# Reading an antibody interface with DsrE

Target, the bacterial sulfur reduction protein DsrE: MDKTLAFIITKDKHINYIVGLVSAAAKKNYDIKIFIMDRGVFLTENDKFISIIKKNNIGNVSVCEYSCNVNGVSSRTKEFNYASQFENAKMINKLKKHDRIVLF

Starting antibody Fv: VH: EVQLLESGGGLVQPGGSLRLSCAASGFTFRFFDMSWVRQAPGKGLEWVSTINSNGNLTYDAESVKGRFTISRDNSKNTLYLQMNSLRAEDTAVYYCAKLGSGWFVSSEFENAAPWGQGTLVTVSS VL: QSALTQPRSVSGSPGQSVTISCTGTRSDIEELEDVSWYQQHPGKAPKVIIYDDSERPSGVPDRFSGSKSGNTASLTISGLQAEDEADYYCSADADKRMLFGGGTKVTVL

Predicted complex (target, then binder):
């Protein structure tokens, strides 16, 4: 049974746990979507995180552009989608009742 | 400019194999679930197979399950369809299509991606 | 045996409106999701004219409109023109499986 598993990452603490859990989920039959906001945007500069996204071919990674600006994260990685607040709201509205959400 | 370009079609005998490719350009390929859709001569559109954006989940029409395998390479912006044990009823133009509007709606150009021109597969003795 | 039922043909005179229905045939589907409409002229690939139930891509005239209620979607073509003569297909998503209608031929009289 395949399910959408949405990771909402708001903190840069416990990066190894986040990387480990995302990597483990990628090896299972989940349709993985990742949304990164607030201080979580520092993950977009973390080589371990970028590596697991590439290795597992995870294409649905969205990063809050406003959070990047507020936290001084100016680098951009082609593997990530940098989205406005409006685009992020539309993304959340597309989650279905049976989708699972994991908050960090 | 958004483009989808199918290739790999041809004439093949029943029981034979073909591999179709679809080169995508002008949009962020890895954001979208992708499908193969076929149209037999004089007939309507028929869904064949879907692969999710991450490439880890696949969905096949019952008529092709076990014979066709969809795959993708997001680093090359390419969608594939491996077709084995081909039958006469598989004769059709095969189209590569973007499924739905995608979860990350970044641009209407990406959501309105045109269908490709298709590639003809003919299964005949 | 299409998963979505469409009329086989509809016709109208130039300047009139025509509406094409698209109705789910499966009893386990109470609401269509992610409805799209495609226009196909003879010998050509399908072209997306409506996506996300009612959204119109750039370059598609505003005389094309889509709507959806429950297990039925509709495409309306107002101000019918000769170039609108084509086959029209609807699609909907069912757990990543595309459902297609059987197609409707629009004739401009």
């Amino acid at each position: 049974m395949d399910k959408t598993l949405a990771f909402i990452i708001t903190k840069d603490k416990h990066i190894n746990y986040i990387v480990g859990l995302v990597s483990a989920a990628a090896k299972k039959n989940y349709d993985i979507k990742i949304f990164i906001m607030d201080r979580g945007v520092f993950l977009t500069e973390n080589d371990k995180f970028i590596s697991i996204i590439k290795k597992n071919n995870i294409g649905n990674v969205s990063v809050c552009e406003y959070s990047c600006n507020v936290n001084g994260v100016s680098s951009r990685t082609k593997e990530f989608n940098y989205a406005s607040q409006f685009e992020n709201a539309k993304m959340i509205n597309k989650l279905k009742k049976h989708d699972r959400i994991v908050l960090f | 400019e958004v483009q989808l370009l199918e290739s790999g079609g041809g004439l093949v005998q029943p029981g034979g194999s073909l591999r179709l490719s679809c080169a995508a350009s002008g949009f962020t390929f890895r954001f979208f679930d992708m499908s193969w859709v076929r149209q037999a001569p004089g007939k309507g559109l028929e869904w064949v197979s879907t692969i999710n954006s991450n490439g880890n989940l696949t969905y096949d029409a019952e008529s092709v399950k076990g014979r066709f395998t969809i795959s993708r390479d997001n680093s090359k912006n390419t969608l594939y369809l491996q077709m084995n044990s081909l039958r006469a009823e598989d004769t059709a133009v095969y189209y590569c299509a973007k499924l739905g509007s995608g979860w990350f709606v970044s641009s209407e150009f990406e959501n309105a991606a045109p269908w490709g021109q298709g590639t003809l597969v003919t299964v005949s003795s | 045996q299409s998963a979505l039922t469409q009329p086989r043909s509809v016709s109208g005179s130039p300047g009139q409106s025509v509406t094409i229905s698209c109705t789910g045939t499966r009893s386990d589907i109470e609401e269509l999701e992610d409805v799209s409409w495609y226009q196909q002229h003879p010998g050509k690939a399908p072209k997306v004219i409506i996506y996300d139930d009612s959204e119109r891509p750039s370059g598609v005239p505003d005389r094309f409109s889509g709507s959806k209620s429950g297990n039925t979607a509709s495409l309306t073509i107002s101000g019918l023109q000769a170039e609108d003569e084509a086959d029209y297909y609807c699609s909907a998503d069912a757990d990543k499986r595309m459902l297609f209608g059987g197609g409707t031929k629009v004739t401009v009289l």

Heavy- and light-chain residues carry the prefixes H: and L:, and target residues carry none. Numbering runs sequentially along each chain.

At the start, CDR-H1 lies against target loop residues G59 and E79, CDR-H2 meets the stretch from K28 to I32, and CDR-H3 covers strand residues K33 and S62 and helix residue M91. The light chain adds salt bridges.

All structures and outcomes here are computed, and none is measured. Each variant is compared with the parent, the best design so far.

## Variant 1

What happens with H:R30Q in CDR-H1 and H:W103Y in CDR-H3?

Prediction: The pair is predicted to be harmful. In the parent, H:R30 hydrogen-bonds to the K78 and E79 backbone, while H:W103 rests against K33, M91 and L95. The variant cannot be placed reliably, so its contacts are unknown and neither substitution can be singled out.

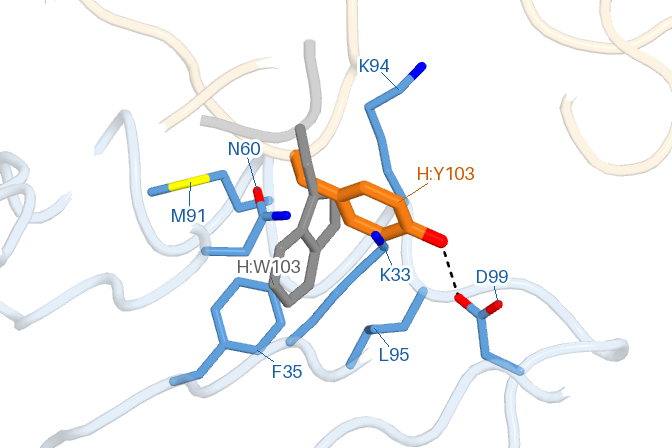
H:W103Y, with the old side chain gray, the new one orange, and target residues including K33, M91 and L95 blue. Dashes in these pictures mark polar contacts in a single prediction; the text goes by what most predictions agree on, which may be fewer bonds.

## Variant 2

How does H:N56L in CDR-H2 fare?

Prediction: It is expected to be very harmful. The asparagine hydrogen-bonds to the backbone of K28 and Y30, which a leucine side chain cannot do. That loss is a plausible cause, though the variant yields no trustworthy pose.

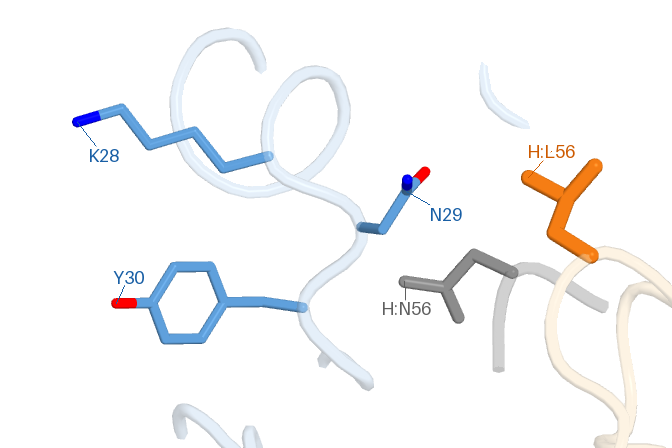
H:N56L beside target K28, N29 and Y30.

## Variant 3

What follows from combining H:F31L in CDR-H1 with H:L57F in CDR-H2?

Prediction: Together they are predicted to be harmful. Beforehand, H:F31 lies against G59 and N81, and H:L57 against N29 and D31. The new binding geometry is too uncertain to show which change matters.

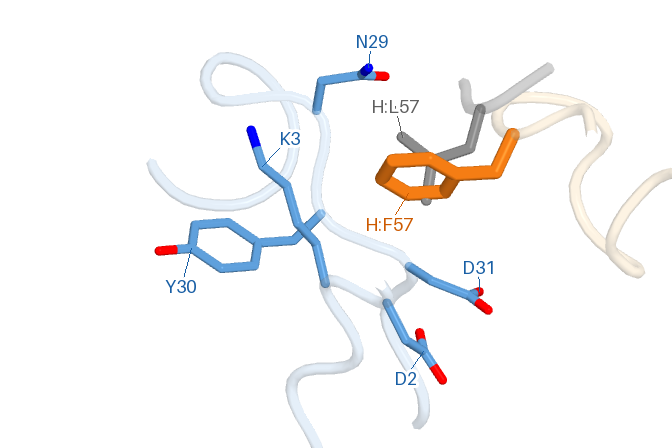
H:L57F with target K3, N29 and D31.

## Variant 4

What does H:N54M do in CDR-H2?

Prediction: The model finds it helpful, and it enters the parent. Hydrogen bonds to I32, N57 and G59 give way to packing against D31, I32, N57 and I58. The flexible, nonpolar methionine probably suits the neighboring isoleucines. Elsewhere, H:N56 loses its bond to K28, H:F104 leaves V61, and L:K96 is no longer close to the like-charged K33.

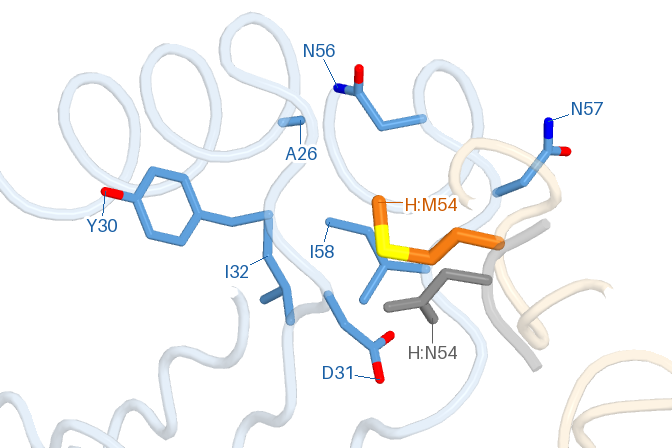
H:N54M among target D31, I32, N57 and I58.

## Variant 5

How does H:N52I, also in CDR-H2, compare?

Prediction: A harmful effect is expected. Isoleucine still touches D31 but cannot keep the asparagine's hydrogen bond, and H:R30 slips off G59. The target carboxylate probably prefers a polar partner here.

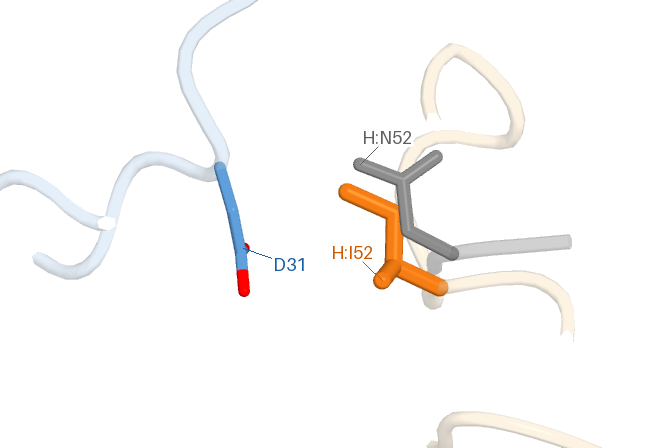
H:N52I next to target D31.

## Variant 6

What comes of H:S101T with H:F104I in CDR-H3?

Prediction: This pair is predicted to be helpful, and both are carried forward. Neither old residue holds a stable contact in this parent. H:T101 now grazes K94, H:I104 settles against N60, S62 and N81, and H:W103 gains S62. The compact isoleucine may fit the strand surface better, but its share of the gain is not isolated.

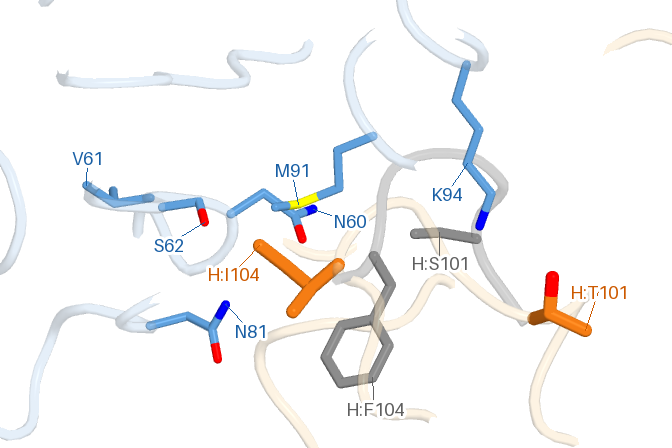
H:F104I and H:S101T with target N60, S62, N81 and K94.

## Variant 7

What is the effect of H:W103F in CDR-H3?

Prediction: The substitution is modelled as harmful. Tryptophan lies against K33, I34, F35, N60, S62, M91 and L95 and hydrogen-bonds to the M91 backbone. Phenylalanine keeps much of this and adds K94, but loses I34, S62 and the hydrogen bond. Its smaller ring and lack of an NH probably outweigh a new bond from H:R30 to the E79 backbone.

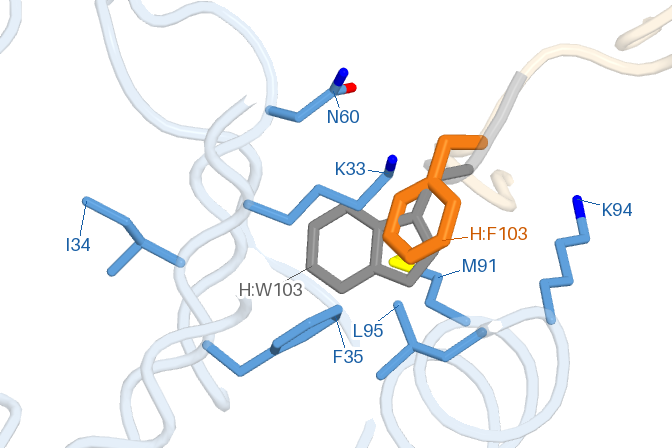
H:W103F amid target K33, I34, F35, M91 and L95.

## Variant 8

And H:W103F together with its neighbor H:I104F?

Prediction: The combination is predicted to be very harmful. H:F103 again lacks the bond to M91, and H:F104 trades N81 for F35, V61 and M91. Although H:R30 gains hydrogen bonds, H:V105 loses E87, K90 and M91. Since H:W103F alone costs less, the added ring at H:104 seems to deepen the damage, perhaps by displacing the loop from the helix.

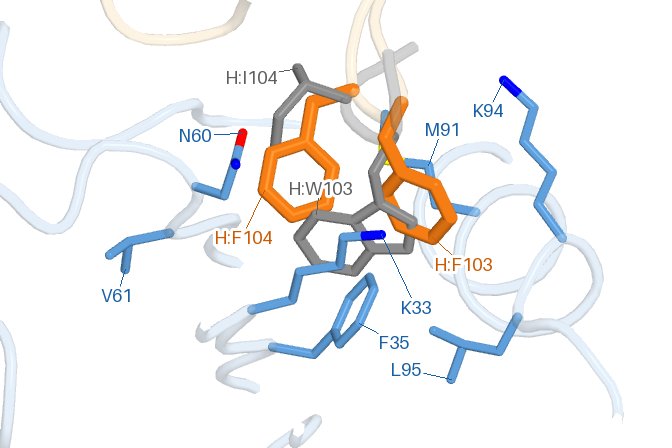
H:W103F and H:I104F with target K33, F35, V61 and M91.

## Variant 9

Where does H:N56G in CDR-H2 lead?

Prediction: It is computed to be harmful. The asparagine in this parent bonds to the A26 and Y30 backbone and leans on N29, whereas glycine only brushes N29. Together with the leucine result, this suggests that the amide's hydrogen bonds matter.

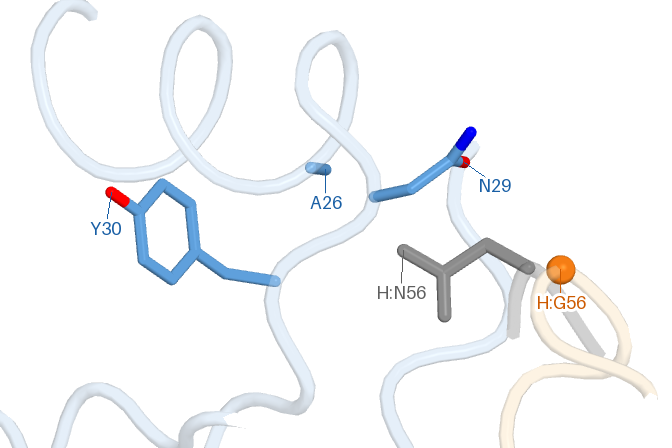
H:N56G near target A26, N29 and Y30.

## Variant 10

How does CDR-H1 respond to H:F31K?

Prediction: Lysine is expected to be harmful. The ring's packing against G59 and N81 disappears, the binder backbone bonds to N60, and H:V105 loses E87. The new charge has no evident partner, which may be a cost.

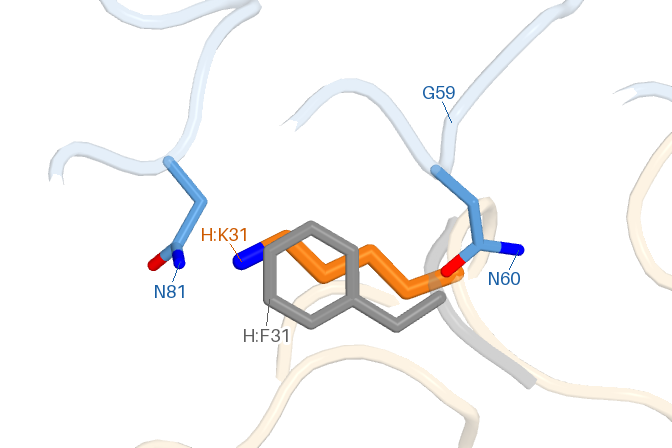
H:F31K with target G59, N60 and N81.

## Variant 11

What about H:F31T at the same position?

Prediction: Threonine is predicted to be harmless, about level with the parent, which stays unchanged. Like lysine, it gives up G59 and N81 and bonds to N60 through its backbone. The ring thus appears dispensable, and its loss alone does not explain the lysine result.

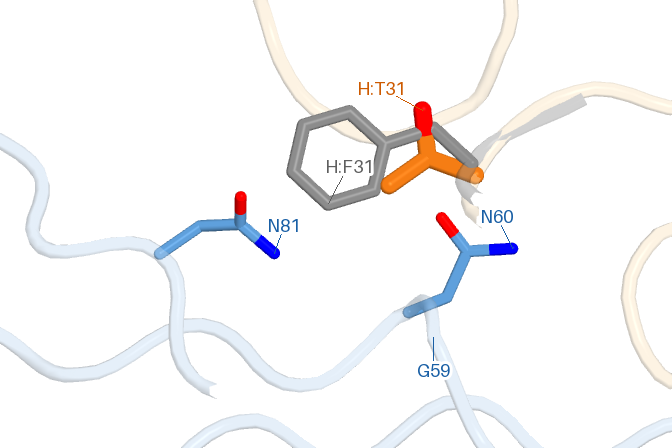
H:F31T beside target G59, N60 and N81.

## Variant 12

What does H:I104P bring to CDR-H3?

Prediction: The computed effect is harmful. Proline keeps N60, S62 and N81 and adds V61. H:T101 and L:D34 engage K94, and the H:W103 backbone bonds to N60, but H:G102 loses its backbone bond to K94 and H:W103 leaves S62. These mixed changes give no clear explanation, though proline's rigid backbone may reshape the loop.

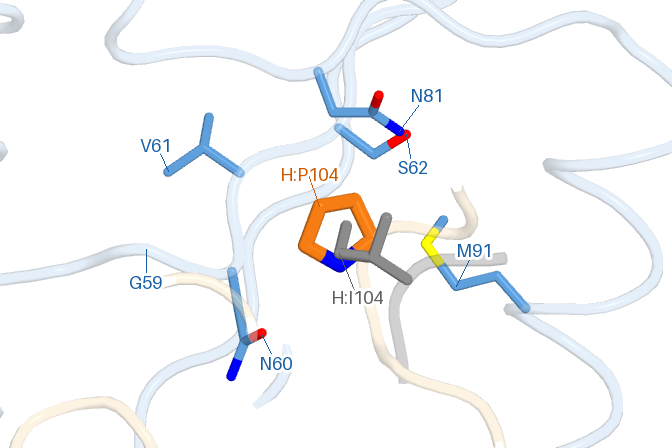
H:I104P against target N60, V61, S62 and N81.

## Variant 13

What results from H:F31Q in CDR-H1 plus L:A94F, L:K96W and L:R97K in CDR-L3?

Prediction: The set is predicted to be helpful and joins the parent. H:Q31 exchanges the ring's packing for a hydrogen bond to the G59 backbone, and its own backbone bonds to N60. L:W96 rests on D31, where the lysine has no lasting contact in this parent, and H:L57 gains K3. L:94 and L:97 make no steady contact before or after. No single substitution can be credited.

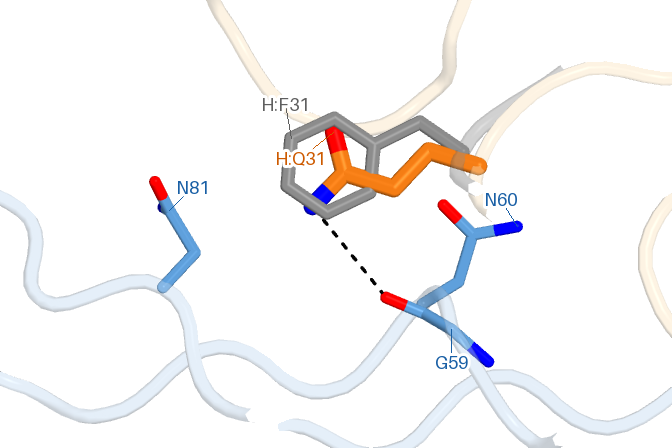
H:F31Q with target G59, N60 and N81.

## Variant 14

How does H:W103L in CDR-H3 perform?

Prediction: Leucine is modelled as very harmful. It touches only F35 and M91, giving up K33, I34, N60, L95 and the bond to the M91 backbone. H:G102, H:V105 and H:L57 also lose contacts, while H:Y59 gains D2 and L:D52 pairs with K94. Leucine is probably too small to span this surface.

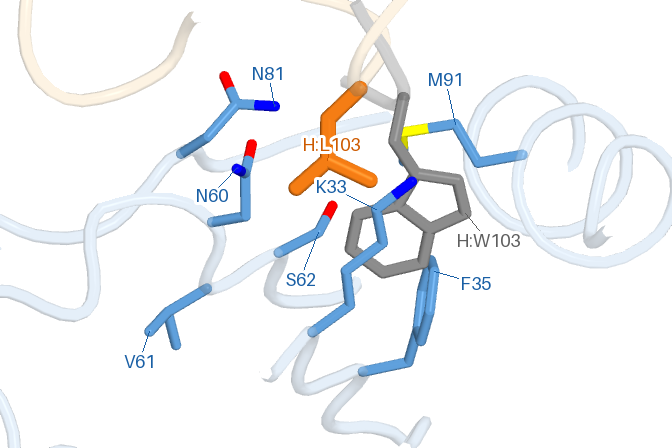
H:W103L among target K33, F35, N60 and M91.

## Variant 15

What changes with H:L57D in CDR-H2?

Prediction: A very harmful outcome is predicted. Leucine covers K3, N29 and D31, whereas aspartate retains only N29, and H:S53 loses its hydrogen bond to N60. Repulsion from D31 probably compounds the lost packing.

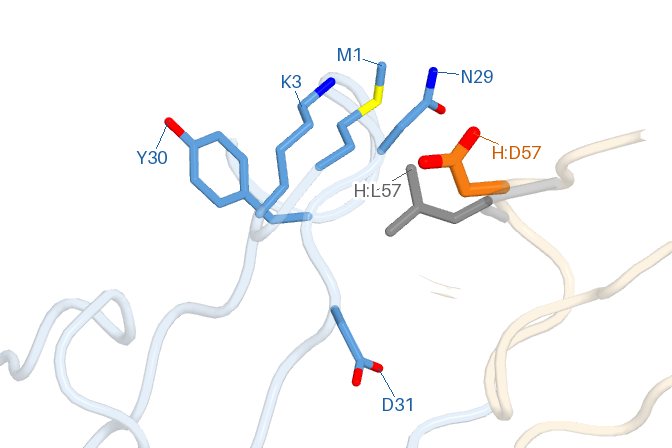
H:L57D beside target K3, N29 and D31.

## The best design

Variant 13 is the best overall, carrying H:F31Q, H:N54M, H:S101T, H:F104I, L:A94F, L:K96W and L:R97K. It is predicted to be far better than the start, with a confidently modelled interface.

Final sequence: VH: EVQLLESGGGLVQPGGSLRLSCAASGFTFRQFDMSWVRQAPGKGLEWVSTINSMGNLTYDAESVKGRFTISRDNSKNTLYLQMNSLRAEDTAVYYCAKLGTGWIVSSEFENAAPWGQGTLVTVSS VL: QSALTQPRSVSGSPGQSVTISCTGTRSDIEELEDVSWYQQHPGKAPKVIIYDDSERPSGVPDRFSGSKSGNTASLTISGLQAEDEADYYCSADFDWKMLFGGGTKVTVL

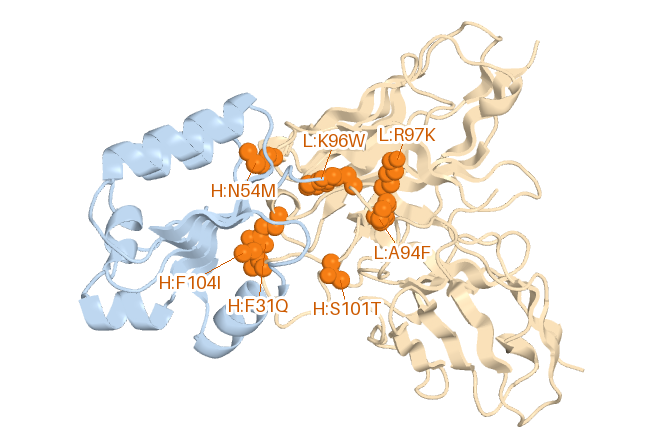
The final complex, with the target pale blue, the binder pale orange and side chains that differ from the start as orange spheres.

## What this target wants

In CDR-H3, the predictions favor tryptophan at H:103, broad enough to reach K33, M91 and L95 and able to bond to the M91 backbone. Phenylalanine and leucine fall short. At H:104, isoleucine is preferred to proline and apparently to phenylalanine, with H:V105 beside it resting on the target helix.

In CDR-H2, they favor alternating chemistry: hydrogen-bonding asparagines at H:52 and H:56, nonpolar methionine at H:54 against I32 and I58, and leucine at H:57.

H:31 accepts neutral polar residues, though the support for glutamine, like that for L:W96, comes only from a combined change.

The predictions argue against lysine at H:31, negative charge at H:57 near D31, removing the amides at H:52 or H:56, and shrinking H:W103.